# Design review: a minibinder for an Asp23/Gls24 family protein

Target, an Asp23/Gls24 family protein from Bacillota: MEYYVVEKKNNLGEQYIELSVFQSITTHEMSKIEGVDFDGGKGAVNVEINDHNQVVIDLNICIDYGLNVGKVVNQIQSEIINTIDRYIGFRNVKVNINVNKIKF

Starting design, a 93-residue minibinder: MSKEEEIKLLIEMAKEELKFYKELLEKYKNAKDEDLEVENGIMKFKVPDIPGVEFEINLSLITAEEARKEYKKAIKGLKKFIKKLEKELKKAQ

Modelled complex:
């Protein structure tokens, strides 16, 4: 079980967040966006911590023809990051999105 | 749908994407860092619907200058992507 640790400056305490929380938030936010599907089932969402102590979420997706890819990707990034900020209270997150194909 | 028709649709899609980034570049032409609305991380995408035809953009935008550079890069990349698709269309005809 892997955790991301956030130090609370005002409280001197620490918050432990399972990496699976980030996966759950990602899956939930993606389910709200029409015309986008994960590519690769459960393995389409990967969460890790990089060398700069950032949470990195890597997504593999496919997008329906007719959508603007750039707009959709920006929407996905914003909604995931904003939801993490709202629920957990930090924005030290990168969301990398791989668009693997266009569905016709 | 035939391969020819799919390639034609991908070209149309890529032209719309090209228009999108041109509009972003114009919108942020004189922008300051505090004017950015899309500064939320890294975006990488590849669209490998046709072998050897791929497109990748890193949109991790920290400053207005970086945003303008990335939009220019996206425009150049999409123009190349469209040319590759046009070559594939000619092969399919």
């Amino acid at each position: 079980m892997e955790y991301y640790v956030v130090e609370k400056k005002n409280n001197l305490g620490e918050q432990y967040i399972e990496l699976s929380v980030f996966q759950s938030i990602t899956t939930h936010e993606m389910s709200k966006i029409e015309g986008v599907d994960f590519d690769g089932g459960k393995g389409a969402v990967n969460v890790e911590i990089n060398d700069h102590n950032q949470v990195v979420i890597d997504l593999n997706i496919c997008i329906d023809y007719g959508l603007n890819v750039g707009k959709v990707v920006n929407q996905i990034q914003s909604e995931i990051i904003n939801t993490i900020d709202r629920y957990i209270g930090f924005r030290n997150v990168k969301v990398n999105i791989n668009v693997n194909k266009i569905k016709f | 749908m035939s391969k020819e028709e799919e390639i034609k649709l991908l070209i149309e899609m890529a032209k719309e994407e090209l228009k999108f980034y041109k509009e972003l570049l114009e919108k942020y032409k004189n922008a300051k860092d505090e004017d950015l609305e899309v500064e939320n991380g890294i975006m990488k995408f590849k669209v490998p619907d046709i072998p050897g035809v791929e497109f990748e953009i890193n949109l991790s935008l920290i400053t207005a200058e970086e945003a303008r550079k990335e939009y220019k890069k996206a425009i150049k990349g999409l123009k190349k992507f469209i040319k590759k698709l046009e070559k594939e269309l000619k092969k399919a005809q």

The site has two parts. The binder's first helix lies across the target's loop residues Tyr65, Ile102 and Phe104 and reaches the start of a target helix, from Asn68 to Lys71. The binder's first strand pairs with a target strand through backbone hydrogen bonds to Ile97 and Val99. In what follows, residues numbered below 60 are the binder's, and the rest are the target's.

Every structure and binding outcome described here is a computational prediction, with no measurement behind it. Each variant is made from, and compared with, the best design so far, called the reference.

## Across the helix and strand

The first variant changes methionine 1 to lysine, leucine 10 to asparagine and lysine 44 to leucine. In the starting design, Met1 rests on target Phe104, Leu10 on Ile102 and Phe104, and Lys44 pairs its backbone with Ile97. The variant scores far below the reference and has no reliable binding pose. A polar asparagine in a hydrophobic patch is a plausible cause, but the mutations cannot be separated.

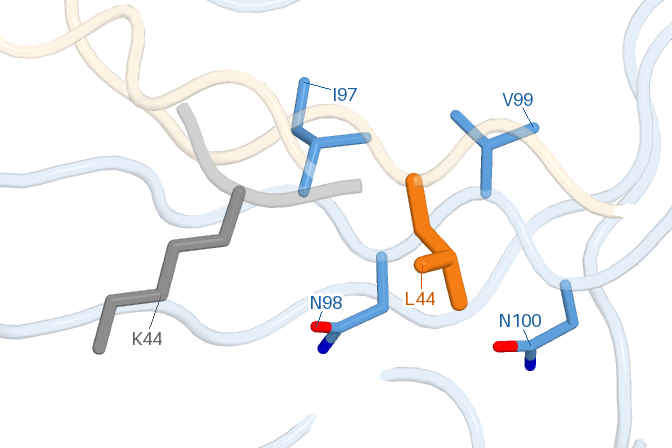
Lysine 44 to leucine, overlaid on the reference pose near target Ile97 to Asn100, with the old side chain gray, the new one orange and the target's residues blue. Each close-up shows one of several predicted models, with close polar atoms joined by dashes; a bond that most other predictions lack is treated as absent in the text.

Next come leucine 10 to methionine, phenylalanine 20 to methionine and isoleucine 42 to glutamate. Leu10 covers target Ile102 and Phe104, Phe20 lies against Asn68, Gly70 and Lys71, and Ile42 touches Lys94. This combination is expected to reduce affinity greatly. The binder cannot be placed with confidence, perhaps because packing is altered in several places at once.

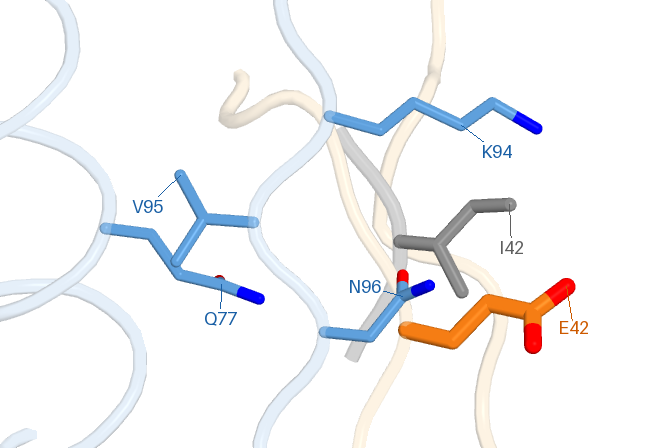
Isoleucine 42 to glutamate, beside target Gln77, Lys94, Val95 and Asn96.

Another variant combines leucine 9 to tyrosine, methionine 13 to glutamine and lysine 44 to glutamate. Leu9 sits on target Tyr65 and Phe104, Met13 on Ile102, and Lys44 bonds to the Ile97 backbone. It too scores far below the reference, with an uncertain pose. Added bulk, added polarity or reversed charge could each contribute.

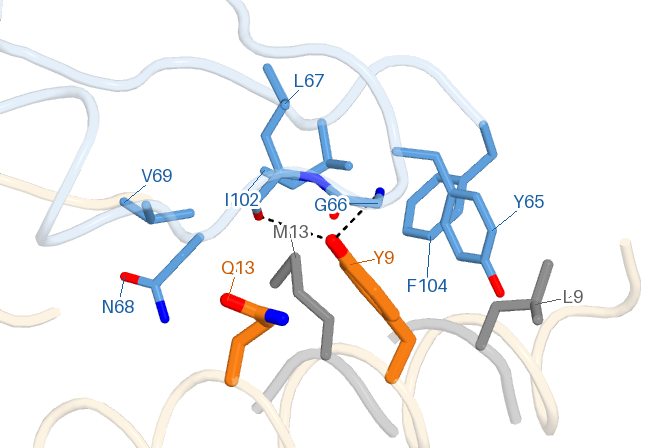
Leucine 9 to tyrosine and methionine 13 to glutamine, near target Tyr65, Ile102 and Phe104.

## Around target Val99 and Ile102

Lysine 46 to arginine alters a strand residue whose backbone pairs with target Val99. The variant scores level with the reference and is not kept. Arg46 preserves the pairing and also packs against and hydrogen bonds to Asn100. Such polar contacts may gain little over the contacts with water that they replace.

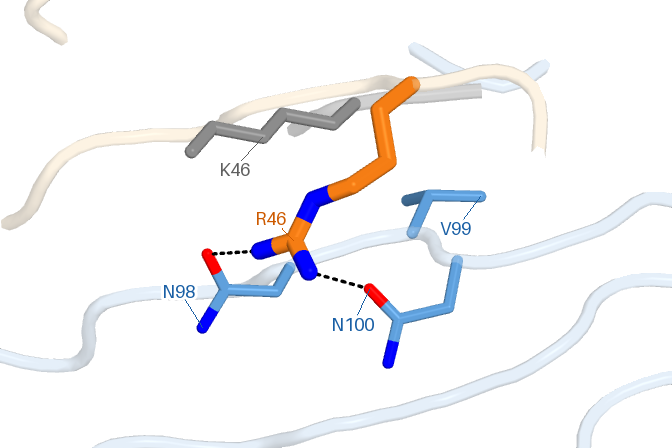
Lysine 46 to arginine, with target Asn98, Val99 and Asn100.

Methionine 13 to alanine shortens a helix side chain that rests on target Ile102. The mutation is expected to reduce affinity. Ala13 only grazes Tyr65 and no longer reaches Ile102, which suggests that methionine's length fills useful space between the target's loops.

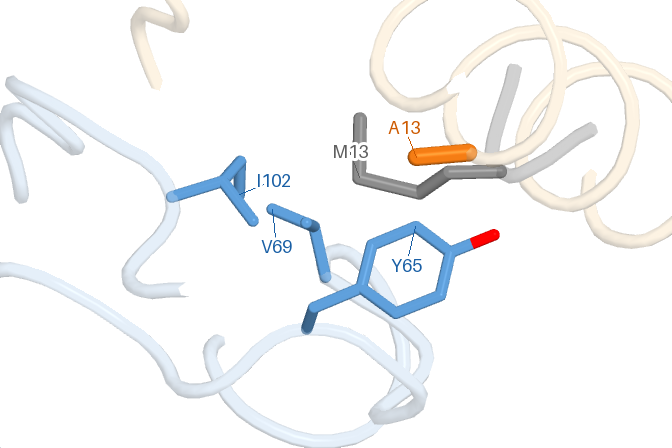
Methionine 13 to alanine, among target Tyr65, Val69 and Ile102.

Leucine 10 to proline replaces the side chain lying on target Ile102 and Phe104. The result scores far below the reference, and no dependable pose emerges. Proline lacks the amide hydrogen that a helix uses for backbone bonding, so it probably distorts the helix as well as removing leucine's packing.

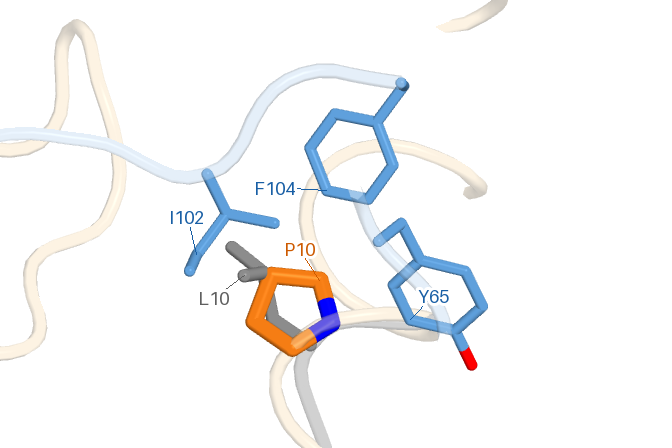
Leucine 10 to proline, overlaid on the reference pose near target Tyr65, Ile102 and Phe104.

Phenylalanine 45 to tyrosine adds a hydroxyl to a ring that packs against target Val99. Expected affinity is essentially unchanged, so the starting design remains the reference. Tyr45 touches both Val99 and Ile102, and the ring common to both residues probably does the useful work.

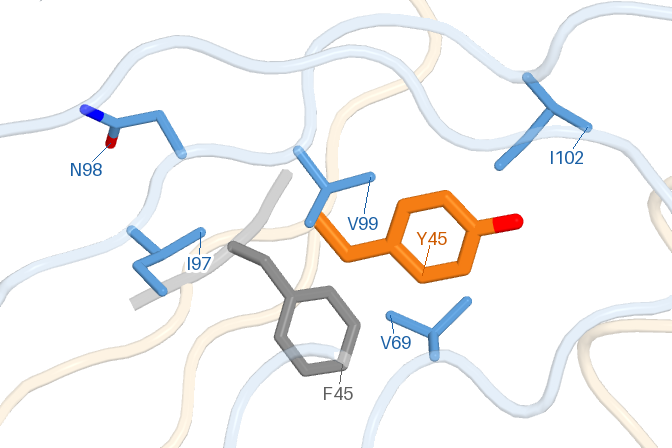
Phenylalanine 45 to tyrosine, near target Val69, Val99 and Ile102.

## The start of the target helix

Glutamate 17 to aspartate shortens an acidic side chain that packs against target Asn68 and Val69 and hydrogen bonds to the backbone of Val69 and Gly70. This variant scores above the reference and replaces it, carrying Asp17 forward. Aspartate keeps those backbone bonds and the Val69 contact while adding a hydrogen bond to Asn68. Binder Glu16 also gains a backbone hydrogen bond to Asn68.

The first turn of a helix exposes amide groups that suit a carboxylate. Both acids can cap them, but the shorter one probably does so with less loss of flexibility, and may let the binder's helix sit closer.

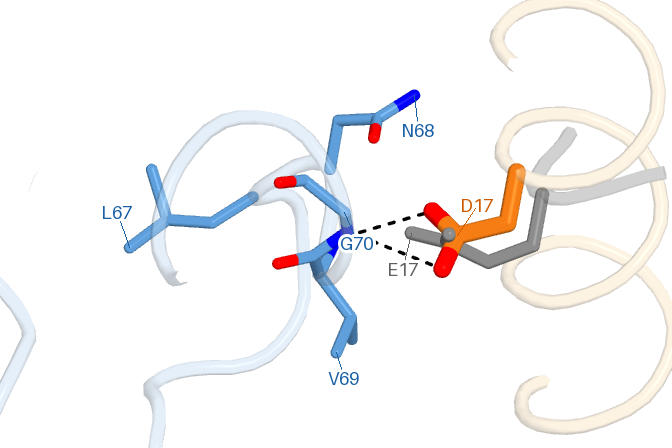
Glutamate 17 to aspartate, with target Asn68, Val69 and Gly70.

## The aromatic patch and the paired strand

Leucine 9 to tyrosine, now made alone, places a ring where leucine meets target Tyr65 and Phe104. A large reduction in affinity is expected. Tyr9 keeps both partners, reaches Ile102 and hydrogen bonds to the Gly66 backbone, while binder Met1 gains a contact with Tyr65. However, Leu10 loses Ile102 and Phe104, and Met13 loses Tyr65. The larger ring appears to win its own contacts by displacing more valuable ones made by its neighbors.

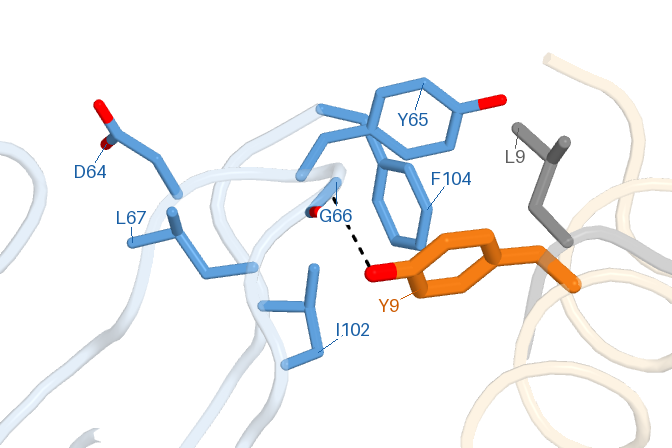
Leucine 9 to tyrosine, among target Tyr65, Gly66, Ile102 and Phe104.

Lysine 44 to asparagine changes a residue whose backbone pairs with target Ile97 and Val99 in the current reference. The variant scores below that reference. The same bonds persist, so the contacts do not explain the loss. Asparagine's lower preference for strands, or the removal of a positive charge, may be responsible.

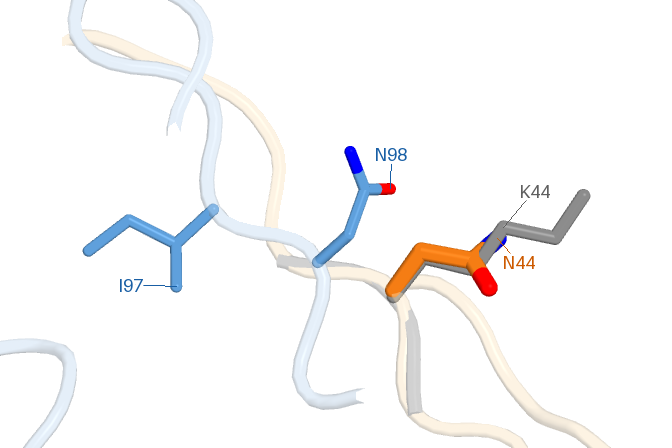
Lysine 44 to asparagine, beside target Ile97 and Asn98.

Leucine 10 to phenylalanine enlarges the side chain covering target Ile102 and Phe104. It is expected to reduce affinity. Phe10 touches the same residues, so any explanation is tentative, but a flat ring may fit this surface less closely than branched leucine.

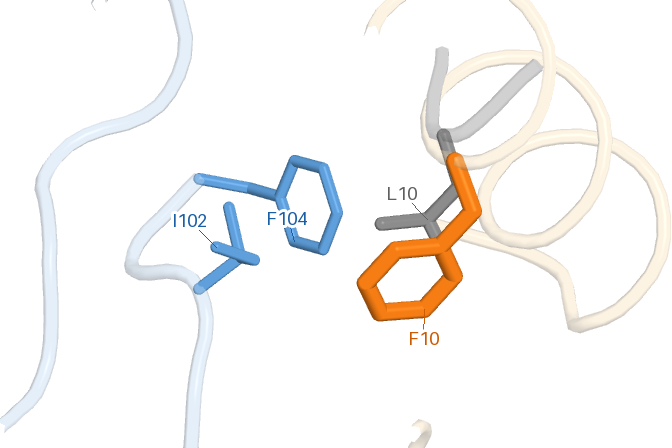
Leucine 10 to phenylalanine, against target Ile102 and Phe104.

Leucine 9 to lysine, asparagine 40 to lysine and leucine 59 to glutamate are made together. Leu9 lies on target Tyr65 and Phe104, and Leu59 brushes Asn74 and Gln77. Asn40 hydrogen bonds to the Val93 backbone, touches Lys94 and pairs with Val95. The combination is expected to enhance affinity, and all three mutations join Asp17 in the new reference.

Lys9 still packs against both aromatic rings, and binder Glu12 gains a hydrogen bond to Tyr65. Lys40 keeps the Val95 pairing but trades its other contacts for Gln77, while Glu59 remains peripheral. Lysine's hydrocarbon stem may stand in for leucine while its charged tip reaches water, and glutamate may suit the interface rim. No single mutation can be credited.

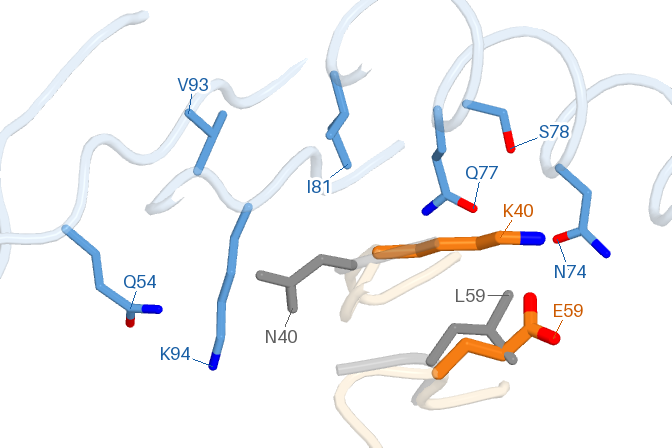
Asparagine 40 to lysine and leucine 59 to glutamate, near target Asn74, Gln77, Val93 and Lys94.

The next variant carries lysine 9 to glutamate, leucine 10 to tyrosine and glutamate 37 to aspartate. Lys9 contacts target Tyr65 and Phe104, Leu10 contacts Ile102 and Phe104, and Glu37 just reaches Ser78. It scores below the reference. Glu9 and Tyr10 retain those partners, but Asp37 has no consistent contact. Binder Glu12 loses its bond to Tyr65, and Asp17 loses both its bond and its packing with Asn68. A small shift of the helix could account for these losses further along it.

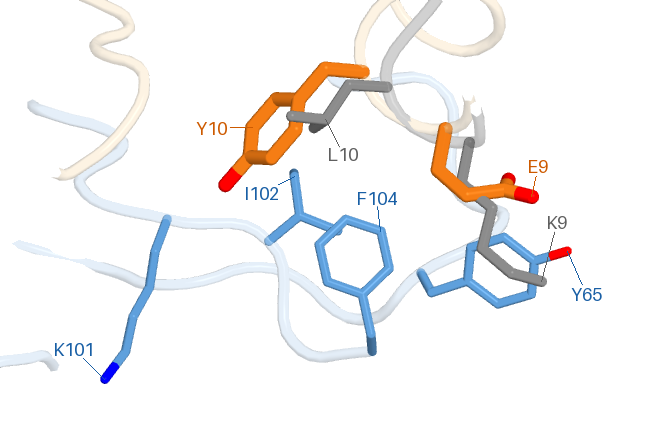
Leucine 10 to tyrosine and lysine 9 to glutamate, with target Tyr65, Ile102 and Phe104.

## The strand and its flanking contacts

One variant joins methionine 13 to threonine, glycine 41 to leucine and lysine 44 to tryptophan. Met13 spans target Tyr65 and Ile102, Gly41 lightly contacts Gln77, Val95 and Asn96, and Lys44 pairs with Ile97 and Val99. It scores far below the reference and yields no trustworthy pose. Threonine may be too short, as alanine seems to be, and the bulkier strand residues may crowd the pairing.

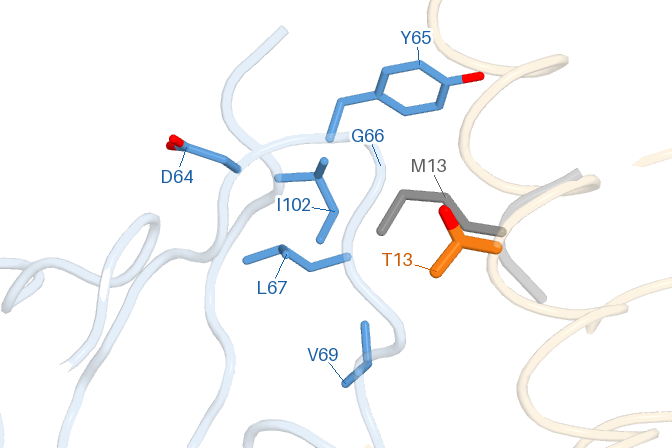
Methionine 13 to threonine, overlaid on the reference pose near target Tyr65, Val69 and Ile102.

Glutamate 12 to arginine is combined with phenylalanine 20 to leucine and proline 48 to glutamate. Glu12 hydrogen bonds to target Tyr65, Phe20 covers Asn68, Gly70 and Lys71, and Pro48 rests on Lys101. These mutations are expected to reduce affinity sharply. Arg12 only skims Tyr65 and Leu20 no longer reaches Asn68, though Glu48 still touches Lys101. Binder Asp17 loses its packing on Asn68, and Met43 loses Val69 and Val99. Lys40 gains hydrogen bonds to Asn74 and Ser78 and contact with Ile81, which apparently cannot offset the loosened center. Which mutation matters most is unresolved.

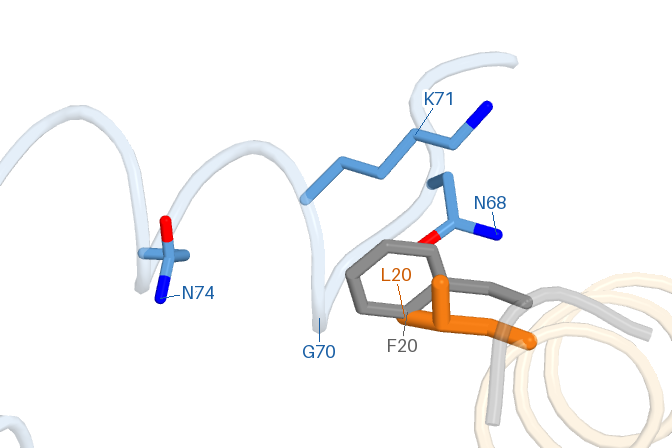
Phenylalanine 20 to leucine, beside target Asn68, Gly70, Lys71 and Asn74.

Proline 48 to serine alters only the loop residue resting on target Lys101. The variant scores below the reference. Ser48 makes just glancing contact with Asn100 and Lys101, so proline's ring probably supplies packing and may steady the loop after the strand.

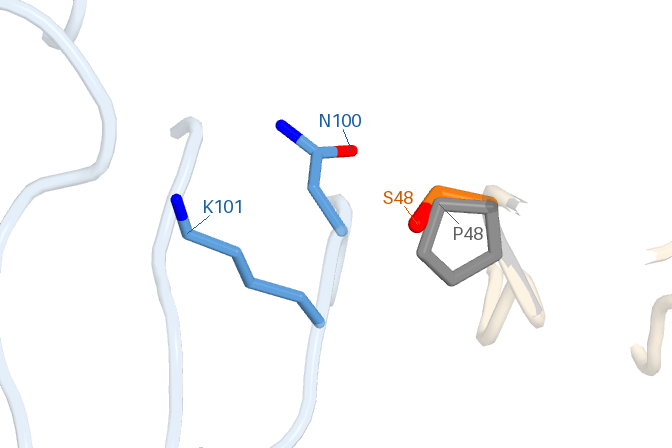
Proline 48 to serine, with target Asn100 and Lys101.

Isoleucine 42 to glutamate, here on its own, changes a residue whose backbone bonds to target Asn96 and pairs with Ile97. It scores far below the reference. Those bonds survive, binder Phe45 gains contact with Val69, and Asp17 loses its packing on Asn68. These modest changes hardly explain so large a drop. Beta-branched isoleucine may support the strand in a way that charged glutamate cannot.

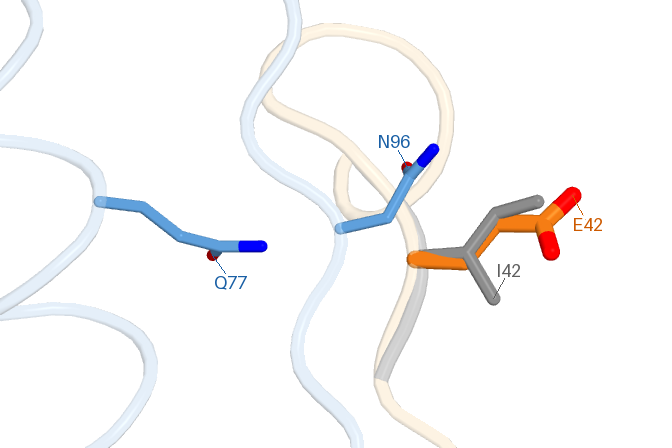
Isoleucine 42 to glutamate, near target Gln77 and Asn96.

## The whole interface

The best design carries leucine 9 to lysine, glutamate 17 to aspartate, asparagine 40 to lysine and leucine 59 to glutamate. It scores far above the starting design, and its interface is predicted with confidence.

Its sequence: MSKEEEIKKLIEMAKEDLKFYKELLEKYKNAKDEDLEVEKGIMKFKVPDIPGVEFEINESLITAEEARKEYKKAIKGLKKFIKKLEKELKKAQ

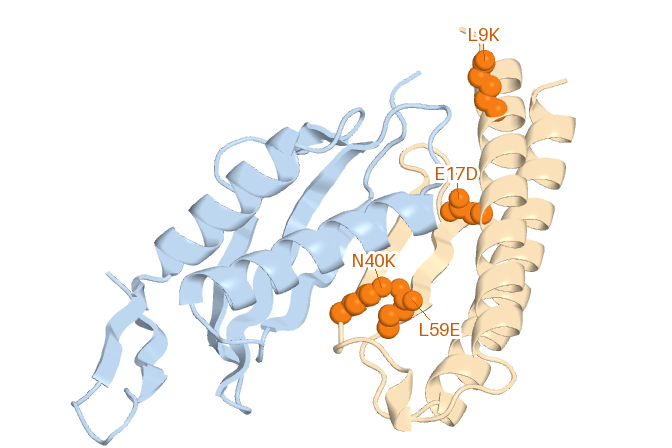
The final complex, with the target pale blue, the binder pale orange and side chains that differ from the start as orange spheres.

On the binder's helix, the predictions favor a short carboxylate at position 17, capping target Val69 and Gly70 and bonding to Asn68. This is the only gain traced to a single mutation. They also favor leucine at 10 and a long hydrophobic side chain at 13 over the patch formed by Tyr65, Ile102 and Phe104. Lys9, Glu12 and Phe20 complete this face, although the evidence for them, as for Lys40 and Glu59 elsewhere, comes from combined mutations.

Along the strand, the predictions favor backbone pairing with target Val95, Ile97 and Val99, supported by isoleucine at 42, lysine at 44, hydrophobic packing from Met43 and proline at 48. Position 45 accepts phenylalanine or tyrosine, and 46 accepts lysine or arginine. They disfavor aromatic rings at 9 and 10, proline at 10, a short side chain at 13, glutamate at 42, asparagine at 44 and serine at 48. Extra contacts are no reason to expect tighter binding when they cost the packing already in place.